Side-chain swaps in a minibinder against a transmembrane protein

The starting design is a 63-residue minibinder that lays its first and third helices against a mostly helical surface of its target, a transmembrane protein. The target sequence may represent just one domain. Nothing here has been measured: the structures and all effects on binding are a model's predictions.

Target sequence: MLAFWFGPPGSAAETAARQRKLWFGKTPENDVAVSERFGQTLEQAAHGALDAWAKTPRGRLALVIVLDQFPHHVYRGRREAFACDAQALTLSLAAIATGEDRELAPLERVFLYLPLEHAESLAVQEQAVSLFETLAGEAAPPERAVFDDFLNYARRHRDVVARFGRFPHRNAILGRASSPAEIEFLKQPGSGF

Starting design: NELDKLFEKLFFFFLKAKGKKIRNKNLIISEIKRIADSFDLSDEEDQKIFERYSKLFLDVFFQ

Computed backbone of the complex, before any changes:
Amino acid sequence: MLAFWFGPPGSAAETAARQRKLWFGKTPENDVAVSERFGQTLEQAAHGALDAWAKTPRGRLALVIVLDQFPHHVYRGRREAFACDAQALTLSLAAIATGEDRELAPLERVFLYLPLEHAESLAVQEQAVSLFETLAGEAAPPERAVFDDFLNYARRHRDVVARFGRFPHRNAILGRASSPAEIEFLKQPGSGF
Amino acid sequence: NELDKLFEKLFFFFLKAKGKKIRNKNLIISEIKRIADSFDLSDEEDQKIFERYSKLFLDVFFQ
């Protein structure tokens, strides 16, 4: 699973350049690849059959990626895409609170922290921004540009939750009525990240 | 969404406990229960998720 997500070993810049299409590309090919290869893995993780993975830092990272990232590929545009968010957030919070996140490589820590970025809580969002600020501050050029980009996305997410208390782009999928301010915001490019 | 709020409150409790170097397992368990009791987890699946992950967290925290 981690070899699929990160590919062959390399610098953070090399890995991000190679894997960006998988991570953020939103293509049918990626959705099919994840669904066919890891659809059963996601089902097992969601029901607790893979909880033993969380006994090691890299095993926990693998479980976080399965629960936080794979539902968006398997259930794109459906409410099931968010069904595992609480589980992923819990694993991420446990790693951060115990300091085990520091045992991971910086690019691996990005994906460990992403569940915080997905939380509809300003307090959690501020922790996400702080963690991504630390990652960017610790990175040396040329890799720092990769982490500055992730920090920018964390700040954009925080700003939306600071404004609305939630992510308006989820309202339709979750059956939540949008306020007039959220309707205007949703007309803007990039409102759904 | 009660489950998300519960785990957020637990997160900040655990950060505080780590900063104060609290290692008493029974104290940590009783505080987890006290925090959980302040939330209405009427959904049986949410109760199962909470119980699974609080146990997992404790195993990692005291490892």
């Amino acid at each position: 699973m981690l070899a699929f997500w990160f590919g062959p070993p390399g610098s953070a810049a090399e890995t991000a350049a190679r894997q960006r299409k998988l991570w953020f590309g939103k293509t049918p090919e990626n959705d099919v690849a994840v669904s066919e290869r890891f659809g059963q893995t996601l089902e097992q993780a969601a029901h607790g059959a893979l909880d033993a993975w969380a006994k090691t830092p890299r095993g926990r990272l693998a479980l976080v990626i399965v629960l936080d990232q794979f539902p968006h590929h398997v259930y794109r545009g459906r409410r099931e895409a968010f069904a595992c968010d609480a589980q992923a957030l819990t694993l991420s919070l446990a790693a951060i609170a115990t300091g085990e996140d520091r045992e991971l490589a910086p690019l691996e820590r990005v994906f460990l922290y992403l569940p915080l970025e997905h939380a509809e809580s300003l307090a959690v969002q501020e922790q996400a921004v702080s963690l991504f600020e630390t990652l960017a501050g610790e990175a040396a050029p040329p890799e720092r540009a990769v982490f500055d980009d992730f920090l920018n996305y964390a700040r954009r997410h925080r700003d939306v939750v600071a404004r609305f208390g939630r992510f308006p782009h989820r309202n339709a999928i979750l059956g939540r009525a949008s306020s007039p301010a959220e309707i205007e915001f949703l007309k803007q490019p990039g409102s759904g990240f | 969404n009660e489950l998300d709020k519960l785990f957020e409150k637990l997160f900040f409790f655990f950060l505080k406990a780590k900063g104060k170097k609290i290692r008493n397992k029974n104290l940590i368990i009783s505080e987890i229960k006290r925090i959980a009791d302040s939330f209405d987890l009427s959904d049986e699946e949410d109760q199962k998720i909470f119980e699974r992950y609080s146990k997992l967290f404790l195993d990692v925290f005291f490892q």

From binder helix 1, Phe7, Phe11, Phe12 and Leu15 cover target Thr90, Leu93, Ile96, Ala97, Ala123 and Gln127. From helix 3, Arg52 and Tyr53 meet target Gln87, while Phe57 and Phe61 lie along target Ala94, Ala97 and Thr98. Every swap is in the binder, and each variant is built on, and compared with, the best design so far.

Variant 1. With p.Tyr53Ser and p.Val60Tyr, predicted affinity falls. In helix 3, Tyr53 hydrogen-bonds to target Gln87 and rests on Thr90, while Val60 touches target Arg60. Serine may be too short for the first job, or tyrosine too bulky for the second. The variant cannot be placed reliably, so its own contacts are unknown.

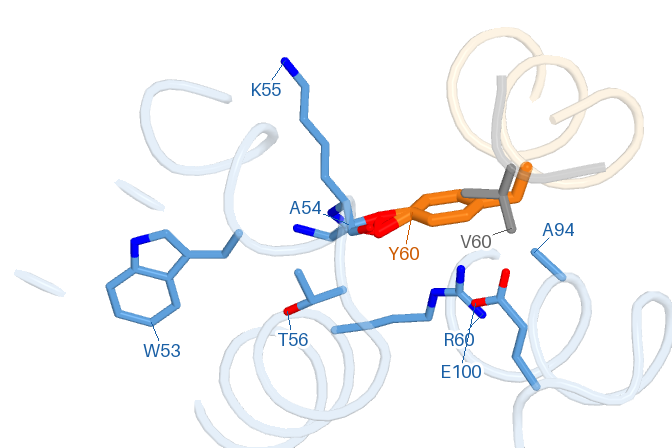
The p.Val60Tyr swap near target Lys55, Arg60 and Glu100, with the old side chain gray, the new one orange and target residues blue. The close-ups each come from a single predicted structure, whose polar contacts are dashed; a bond that most other predictions lack is treated as absent in the text.

Variant 2. The pair p.Phe11Tyr and p.Phe61Tyr is predicted to destabilize the complex. Binder Phe11 sits against target Leu93, Ile96 and Gln127, and binder Phe61 against target Thr98. Each swap adds a hydroxyl, which could be costly to bury without a partner, though no dependable structure confirms this.

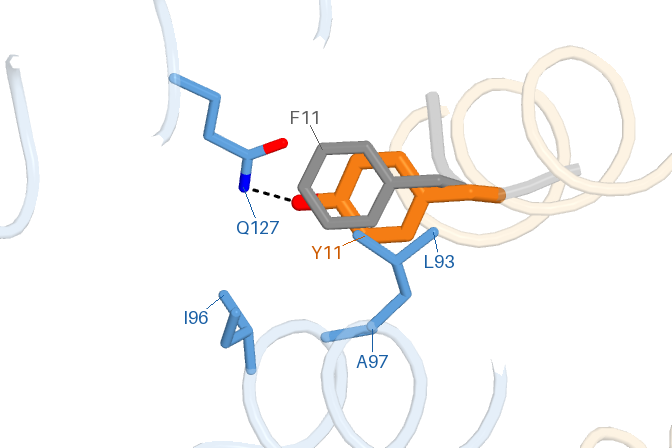
The p.Phe11Tyr swap among target Leu93, Ile96, Ala97 and Gln127.

Variant 3. Carrying p.Arg52Lys alone, the design is predicted to bind more weakly. Binder Arg52 forms a salt bridge with target Asp51 and a hydrogen bond with target Gln87. Lysine's placement is uncertain. It keeps the charge, so arginine's reach and broad guanidinium group probably matter for engaging both partners.

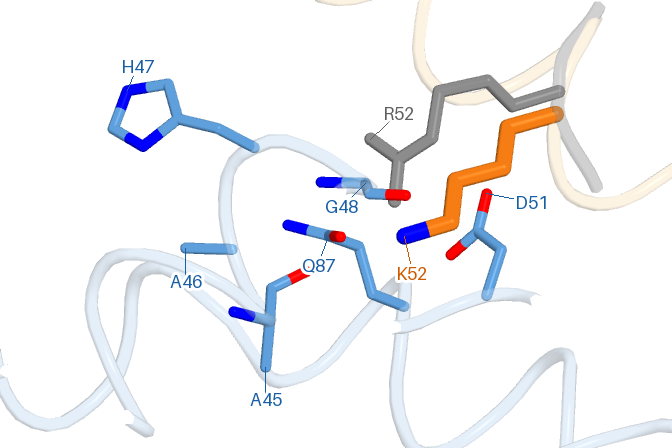
The p.Arg52Lys swap, overlaid on the earlier pose, beside target Asp51 and Gln87.

Variant 4. Combining p.Phe11Trp and p.Phe12Trp is expected to give a weaker binder. These helix 1 neighbors share target Gln127, with Phe11 also on target Leu93 and Ile96, and Phe12 on target Ala123. Larger rings may crowd this patch, but the model settles on no clear arrangement.

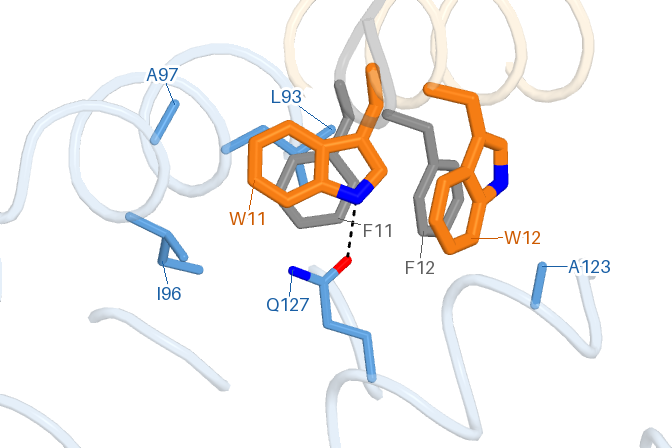
The p.Phe11Trp and p.Phe12Trp swaps with target Leu93, Ile96, Ala123 and Gln127.

Variant 5. After p.Glu8Asn and p.Phe57Trp, predicted affinity falls. Glu8 in helix 1 hydrogen-bonds to target Ser121 and touches Val124; Phe57 in helix 3 covers target Ala94 and Ala97. The shorter asparagine may miss the serine, but the new contacts are unresolved and either swap could be responsible.

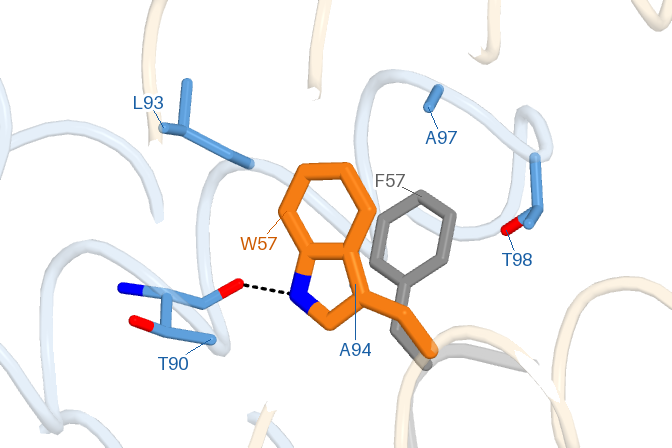
The p.Phe57Trp swap beside target Thr90, Leu93, Ala94 and Ala97.

Variant 6. Together, p.Glu8His and p.Leu56Trp are predicted to destabilize the complex. Histidine may lose the glutamate's hydrogen bond to target Ser121. Leu56, in helix 3, only grazes target Asp51 and Leu91, yet light contact need not mean there is room for tryptophan. Without a trustworthy pose, both explanations are tentative.

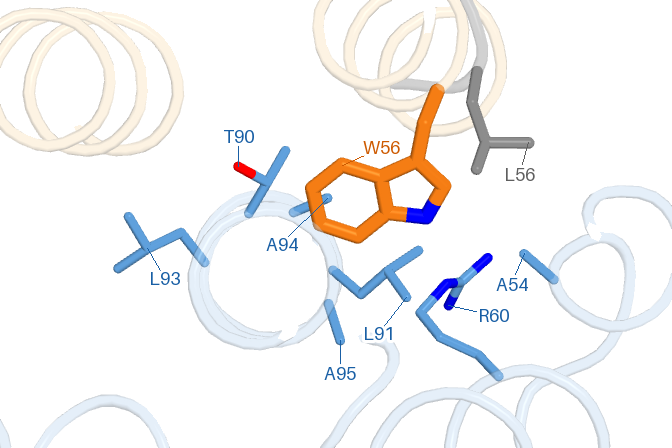
The p.Leu56Trp swap, superposed on the earlier pose, near target Ala54, Arg60 and Leu91.

Variant 7. The design with p.Phe12Glu and p.Arg52Lys is expected to be a weaker binder. A charge replaces the ring lying on target Ala123 and Gln127, and lysine again replaces the arginine paired with target Asp51. The binding geometry is unclear, and since lysine is unfavorable alone, the glutamate's share cannot be judged.

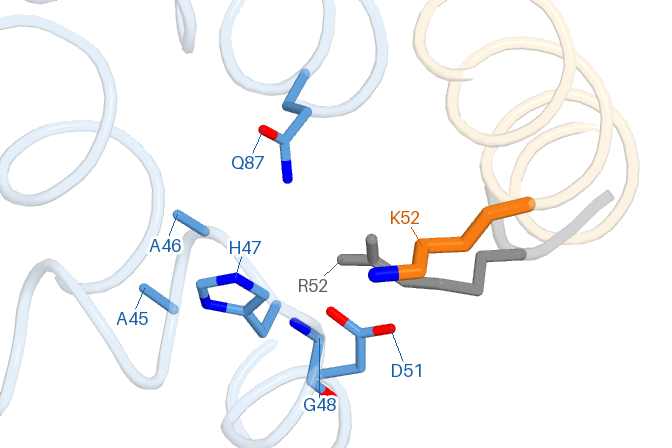
The p.Arg52Lys swap with target Gly48, Asp51 and Gln87.

Variant 8. Introducing p.Lys18Gly and p.Arg52Leu makes predicted affinity fall. Glycine removes the helix 1 side chain resting on target Ala97 and Thr98, and may loosen the helix. Leucine cannot reproduce arginine's polar bonds to target Asp51 and Gln87. Either loss could explain why the model finds no convincing fit.

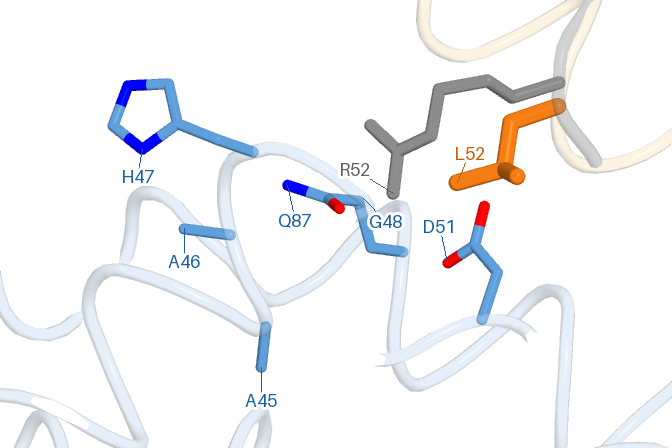
The p.Arg52Leu swap, laid over the earlier pose, near target Asp51 and Gln87.

Variant 9. With only p.Lys18Leu, the minibinder is predicted to bind more weakly. Binder Lys18 reaches target Ala97 and Thr98, near the end of a target helix. A flexible chain with a positive tip plausibly suits the backbone carbonyls there better than a branched hydrocarbon, although leucine's position is undetermined.

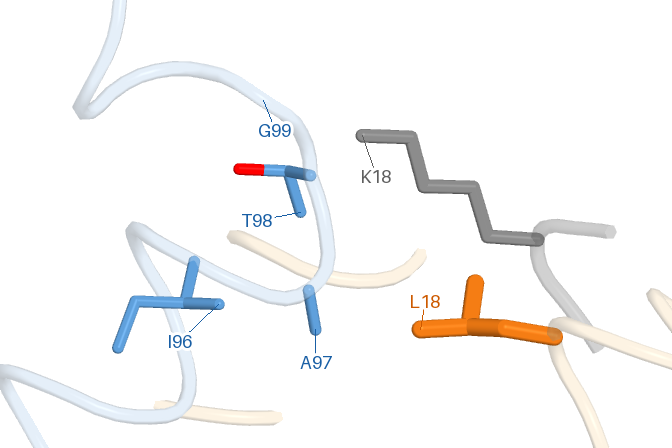
The p.Lys18Leu swap alongside target Ile96, Ala97, Thr98 and Gly99.

Variant 10. Pairing p.Lys18Arg with p.Arg52Lys is predicted to destabilize the complex. Both positions stay positive, one facing target Ala97 and Thr98, the other target Asp51 and Gln87. No reliable contacts emerge. Losing binder Arg52 could account for the result by itself, so this says little about arginine at 18.

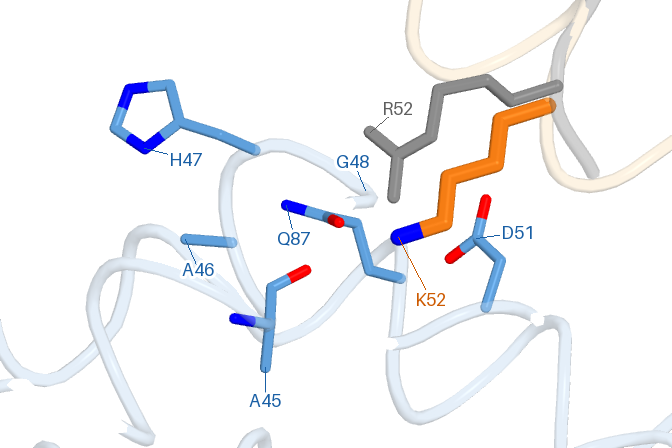
The p.Arg52Lys swap, mapped onto the earlier pose, with target Gly48, Asp51 and Gln87.

Variant 11. With p.Lys18Arg and p.Tyr53His, predicted affinity rises. Binder Arg18 retains the contact with target Ala97 and Thr98 and adds hydrogen bonds to the backbone of target Ile96 and Ala97. Binder His53 keeps tyrosine's hydrogen bond to target Gln87 and its contact with Thr90, and also touches target Leu91. Arginine's extra donors and histidine's compact ring may both help, but their effects are not separated. Both swaps are carried forward.

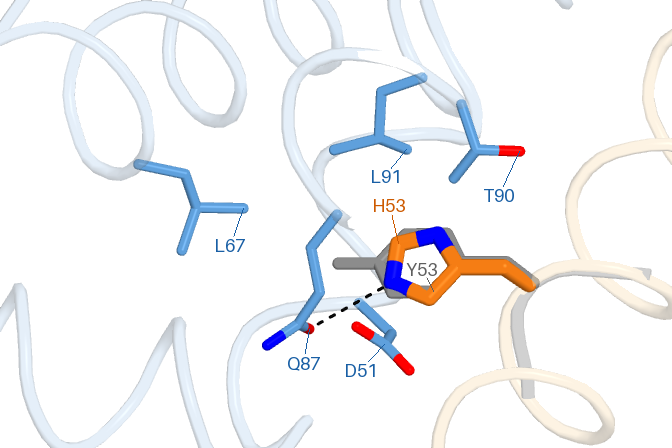
The p.Tyr53His swap among target Gln87, Thr90 and Leu91.

Variant 12. On its own, p.Phe57Trp is expected to make a weaker binder. In the best design so far, Phe57 lies across target Leu93, Ala94 and Ala97. An indole might also suit this nonpolar patch, so the old contacts do not explain the result, and the new ones cannot be assigned.

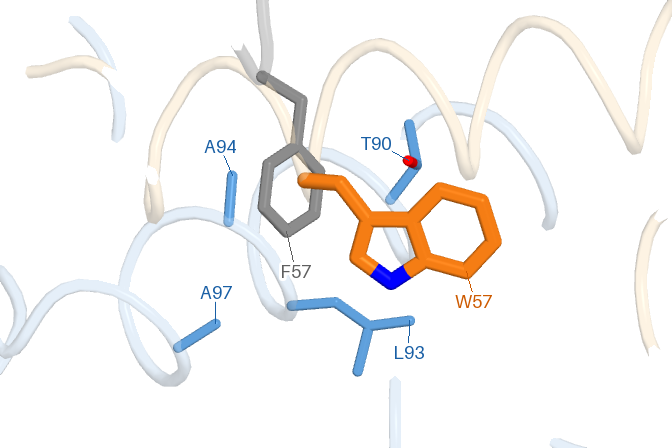
The p.Phe57Trp swap, overlaid on the earlier pose, by target Thr90, Leu93, Ala94 and Ala97.

Variant 13. With only p.Val60Leu, the design is predicted to bind more tightly. Val60, late in helix 3, touches target Arg60 and Thr98. Leucine keeps both and extends to target Ala94 and Glu100. Its extra reach probably fills space at the interface, and its greater preference for helices may also help. Leu60 joins the best design so far.

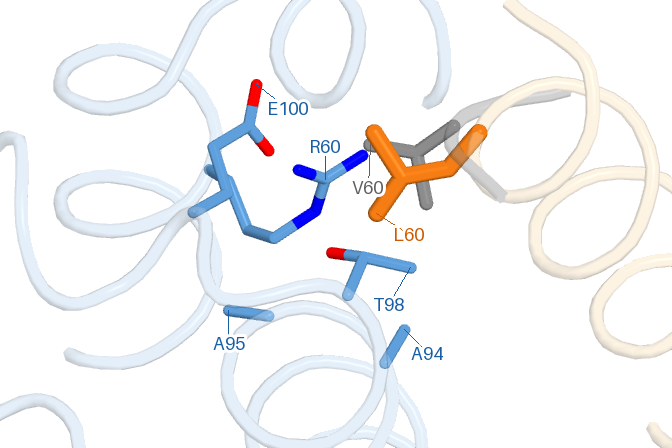
The p.Val60Leu swap near target Arg60, Ala94, Thr98 and Glu100.

Variant 14. After p.Phe11Pro and p.Gln63Ser, predicted affinity falls sharply. Proline removes the ring covering target Leu93, Ile96 and Gln127 and is liable to distort helix 1. Gln63, the binder's last residue, only brushes target Lys55 and Glu100. Proline is thus the likelier cause, though it is not tested alone and the variant's placement is doubtful.

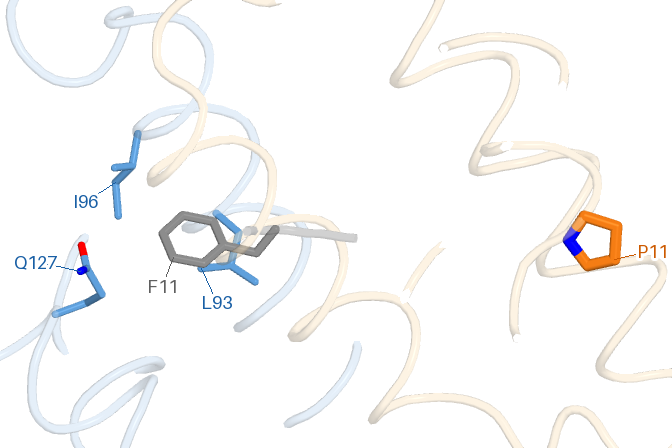
The p.Phe11Pro swap, superposed on the earlier pose, with target Leu93, Ile96 and Gln127.

Variant 15. The single swap p.Arg52Gln is predicted to destabilize the complex greatly. Glutamine can form hydrogen bonds, but it is shorter than arginine and cannot make the salt bridge to target Asp51. No credible pose results. Taken with the lysine variant, this suggests that the position needs both arginine's charge and its shape.

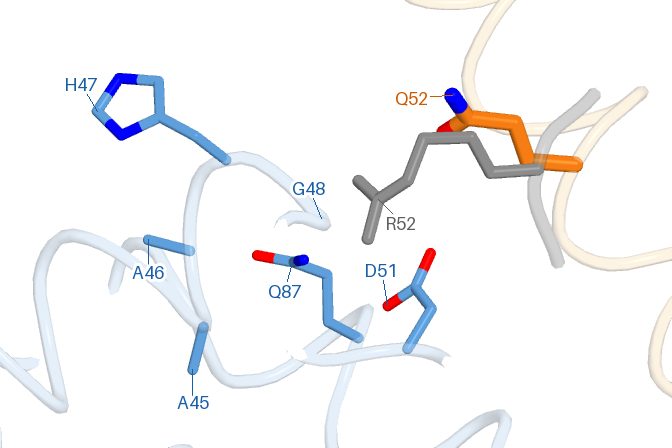
The p.Arg52Gln swap beside target Gly48, Asp51 and Gln87.

Variant 16. A design bearing p.Leu15Ala and p.Ile49Gln is expected to be a much weaker binder. Leu15 in helix 1 leans on target Ala97, and Ile49 in helix 3 on target Gln87. Shrinking one and making the other polar may erode packing from both helices, but the new interface is too uncertain to show which matters more.

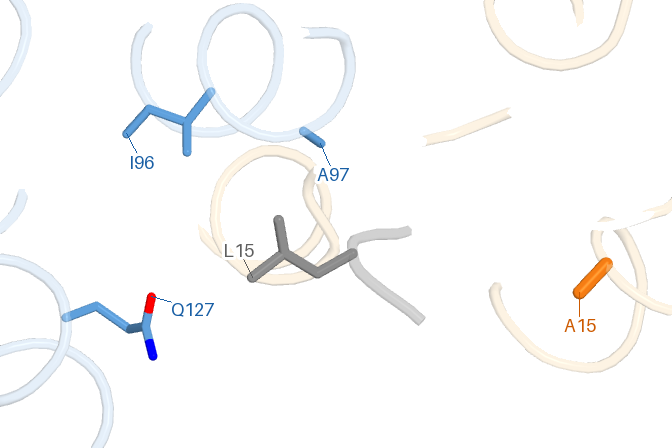
The p.Leu15Ala swap, laid over the earlier pose, near target Ile96, Ala97 and Gln127.

Variant 17. With p.Glu8Asn and p.Phe61Met, the minibinder is predicted to bind far more weakly. Asparagine puts the hydrogen bond to target Ser121 at risk, and flexible methionine replaces a flat ring on target Thr98. Neither can be located with confidence. Each replacement of binder Glu8 has come with a second swap, so its importance remains an inference.

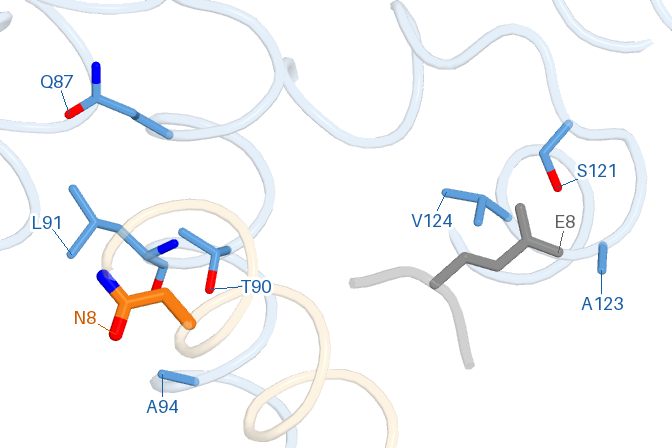
The p.Glu8Asn swap, mapped onto the earlier pose, with target Ser121, Ala123 and Val124.

Variant 18. Together, p.Phe57Trp and p.Gln63Lys are predicted to stabilize the complex greatly. Binder Trp57 keeps phenylalanine's contacts with target Leu93 and Ala94, reaches Ala97 and hydrogen-bonds to Thr90. Where glutamine made only glancing contact, binder Lys63 forms a salt bridge with target Glu100 and a hydrogen bond to the backbone of target Lys55. Elsewhere, binder Asp4, Arg52 and Leu56 gain contacts with target Ala86, Gly48 and Ala54 respectively, while binder Arg18 loses its bond to target Ile96. Since tryptophan appears in the unfavorable variants 5 and 12, it may depend on Leu60 or Lys63, or the lysine may supply the gain. Both swaps are kept.

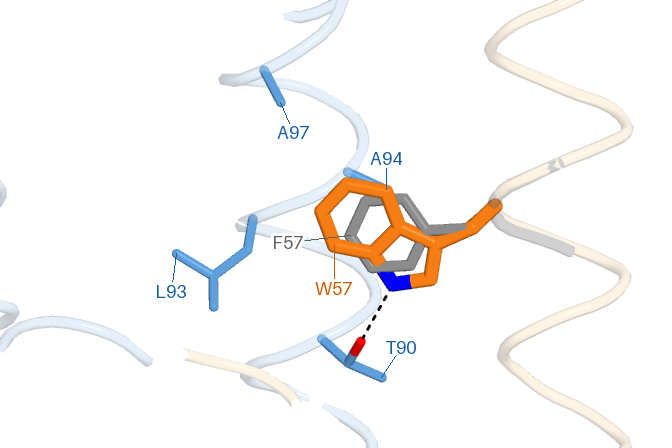
The p.Phe57Trp swap among target Thr90, Leu93, Ala94 and Ala97.

Variant 18 is the best design overall, combining p.Lys18Arg, p.Tyr53His, p.Phe57Trp, p.Val60Leu and p.Gln63Lys. Its interface is modelled with confidence, and it is predicted to bind far more tightly than the starting design.

Final design: NELDKLFEKLFFFFLKARGKKIRNKNLIISEIKRIADSFDLSDEEDQKIFERHSKLWLDLFFK

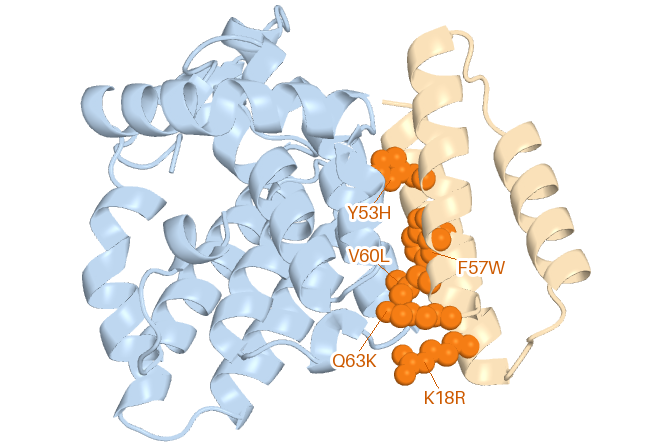
The whole final complex, with the target pale blue, the binder pale orange and side chains that differ from the start as orange spheres.

Against this target, the predictions favor a nonpolar binder face over the target helix running through Thr90 to Thr98. Phe7, Phe11 and Leu15 supply it from helix 1, with Phe12 extending to target Ala123 and Gln127. Helix 3 adds aromatic rings at 57 and 61 and leucine at 60, the only swap that raises predicted affinity alone. Tryptophan at 57 is supported only alongside Leu60 and Lys63.

Around that face, the predictions favor polar side chains that reach specific partners. The clearest is binder Arg52, spanning target Asp51 and Gln87. Evidence from paired swaps also supports binder Glu8 at target Ser121, Arg18 at the target's Ala97 backbone, His53 at target Gln87 and Lys63 at target Glu100. The predictions argue against replacing Arg52, even with lysine, and against leucine at 18. Less directly, they discourage proline in helix 1, larger or more polar residues at 11 and 12, and cutting back the nonpolar side chains at 15, 49 and 61.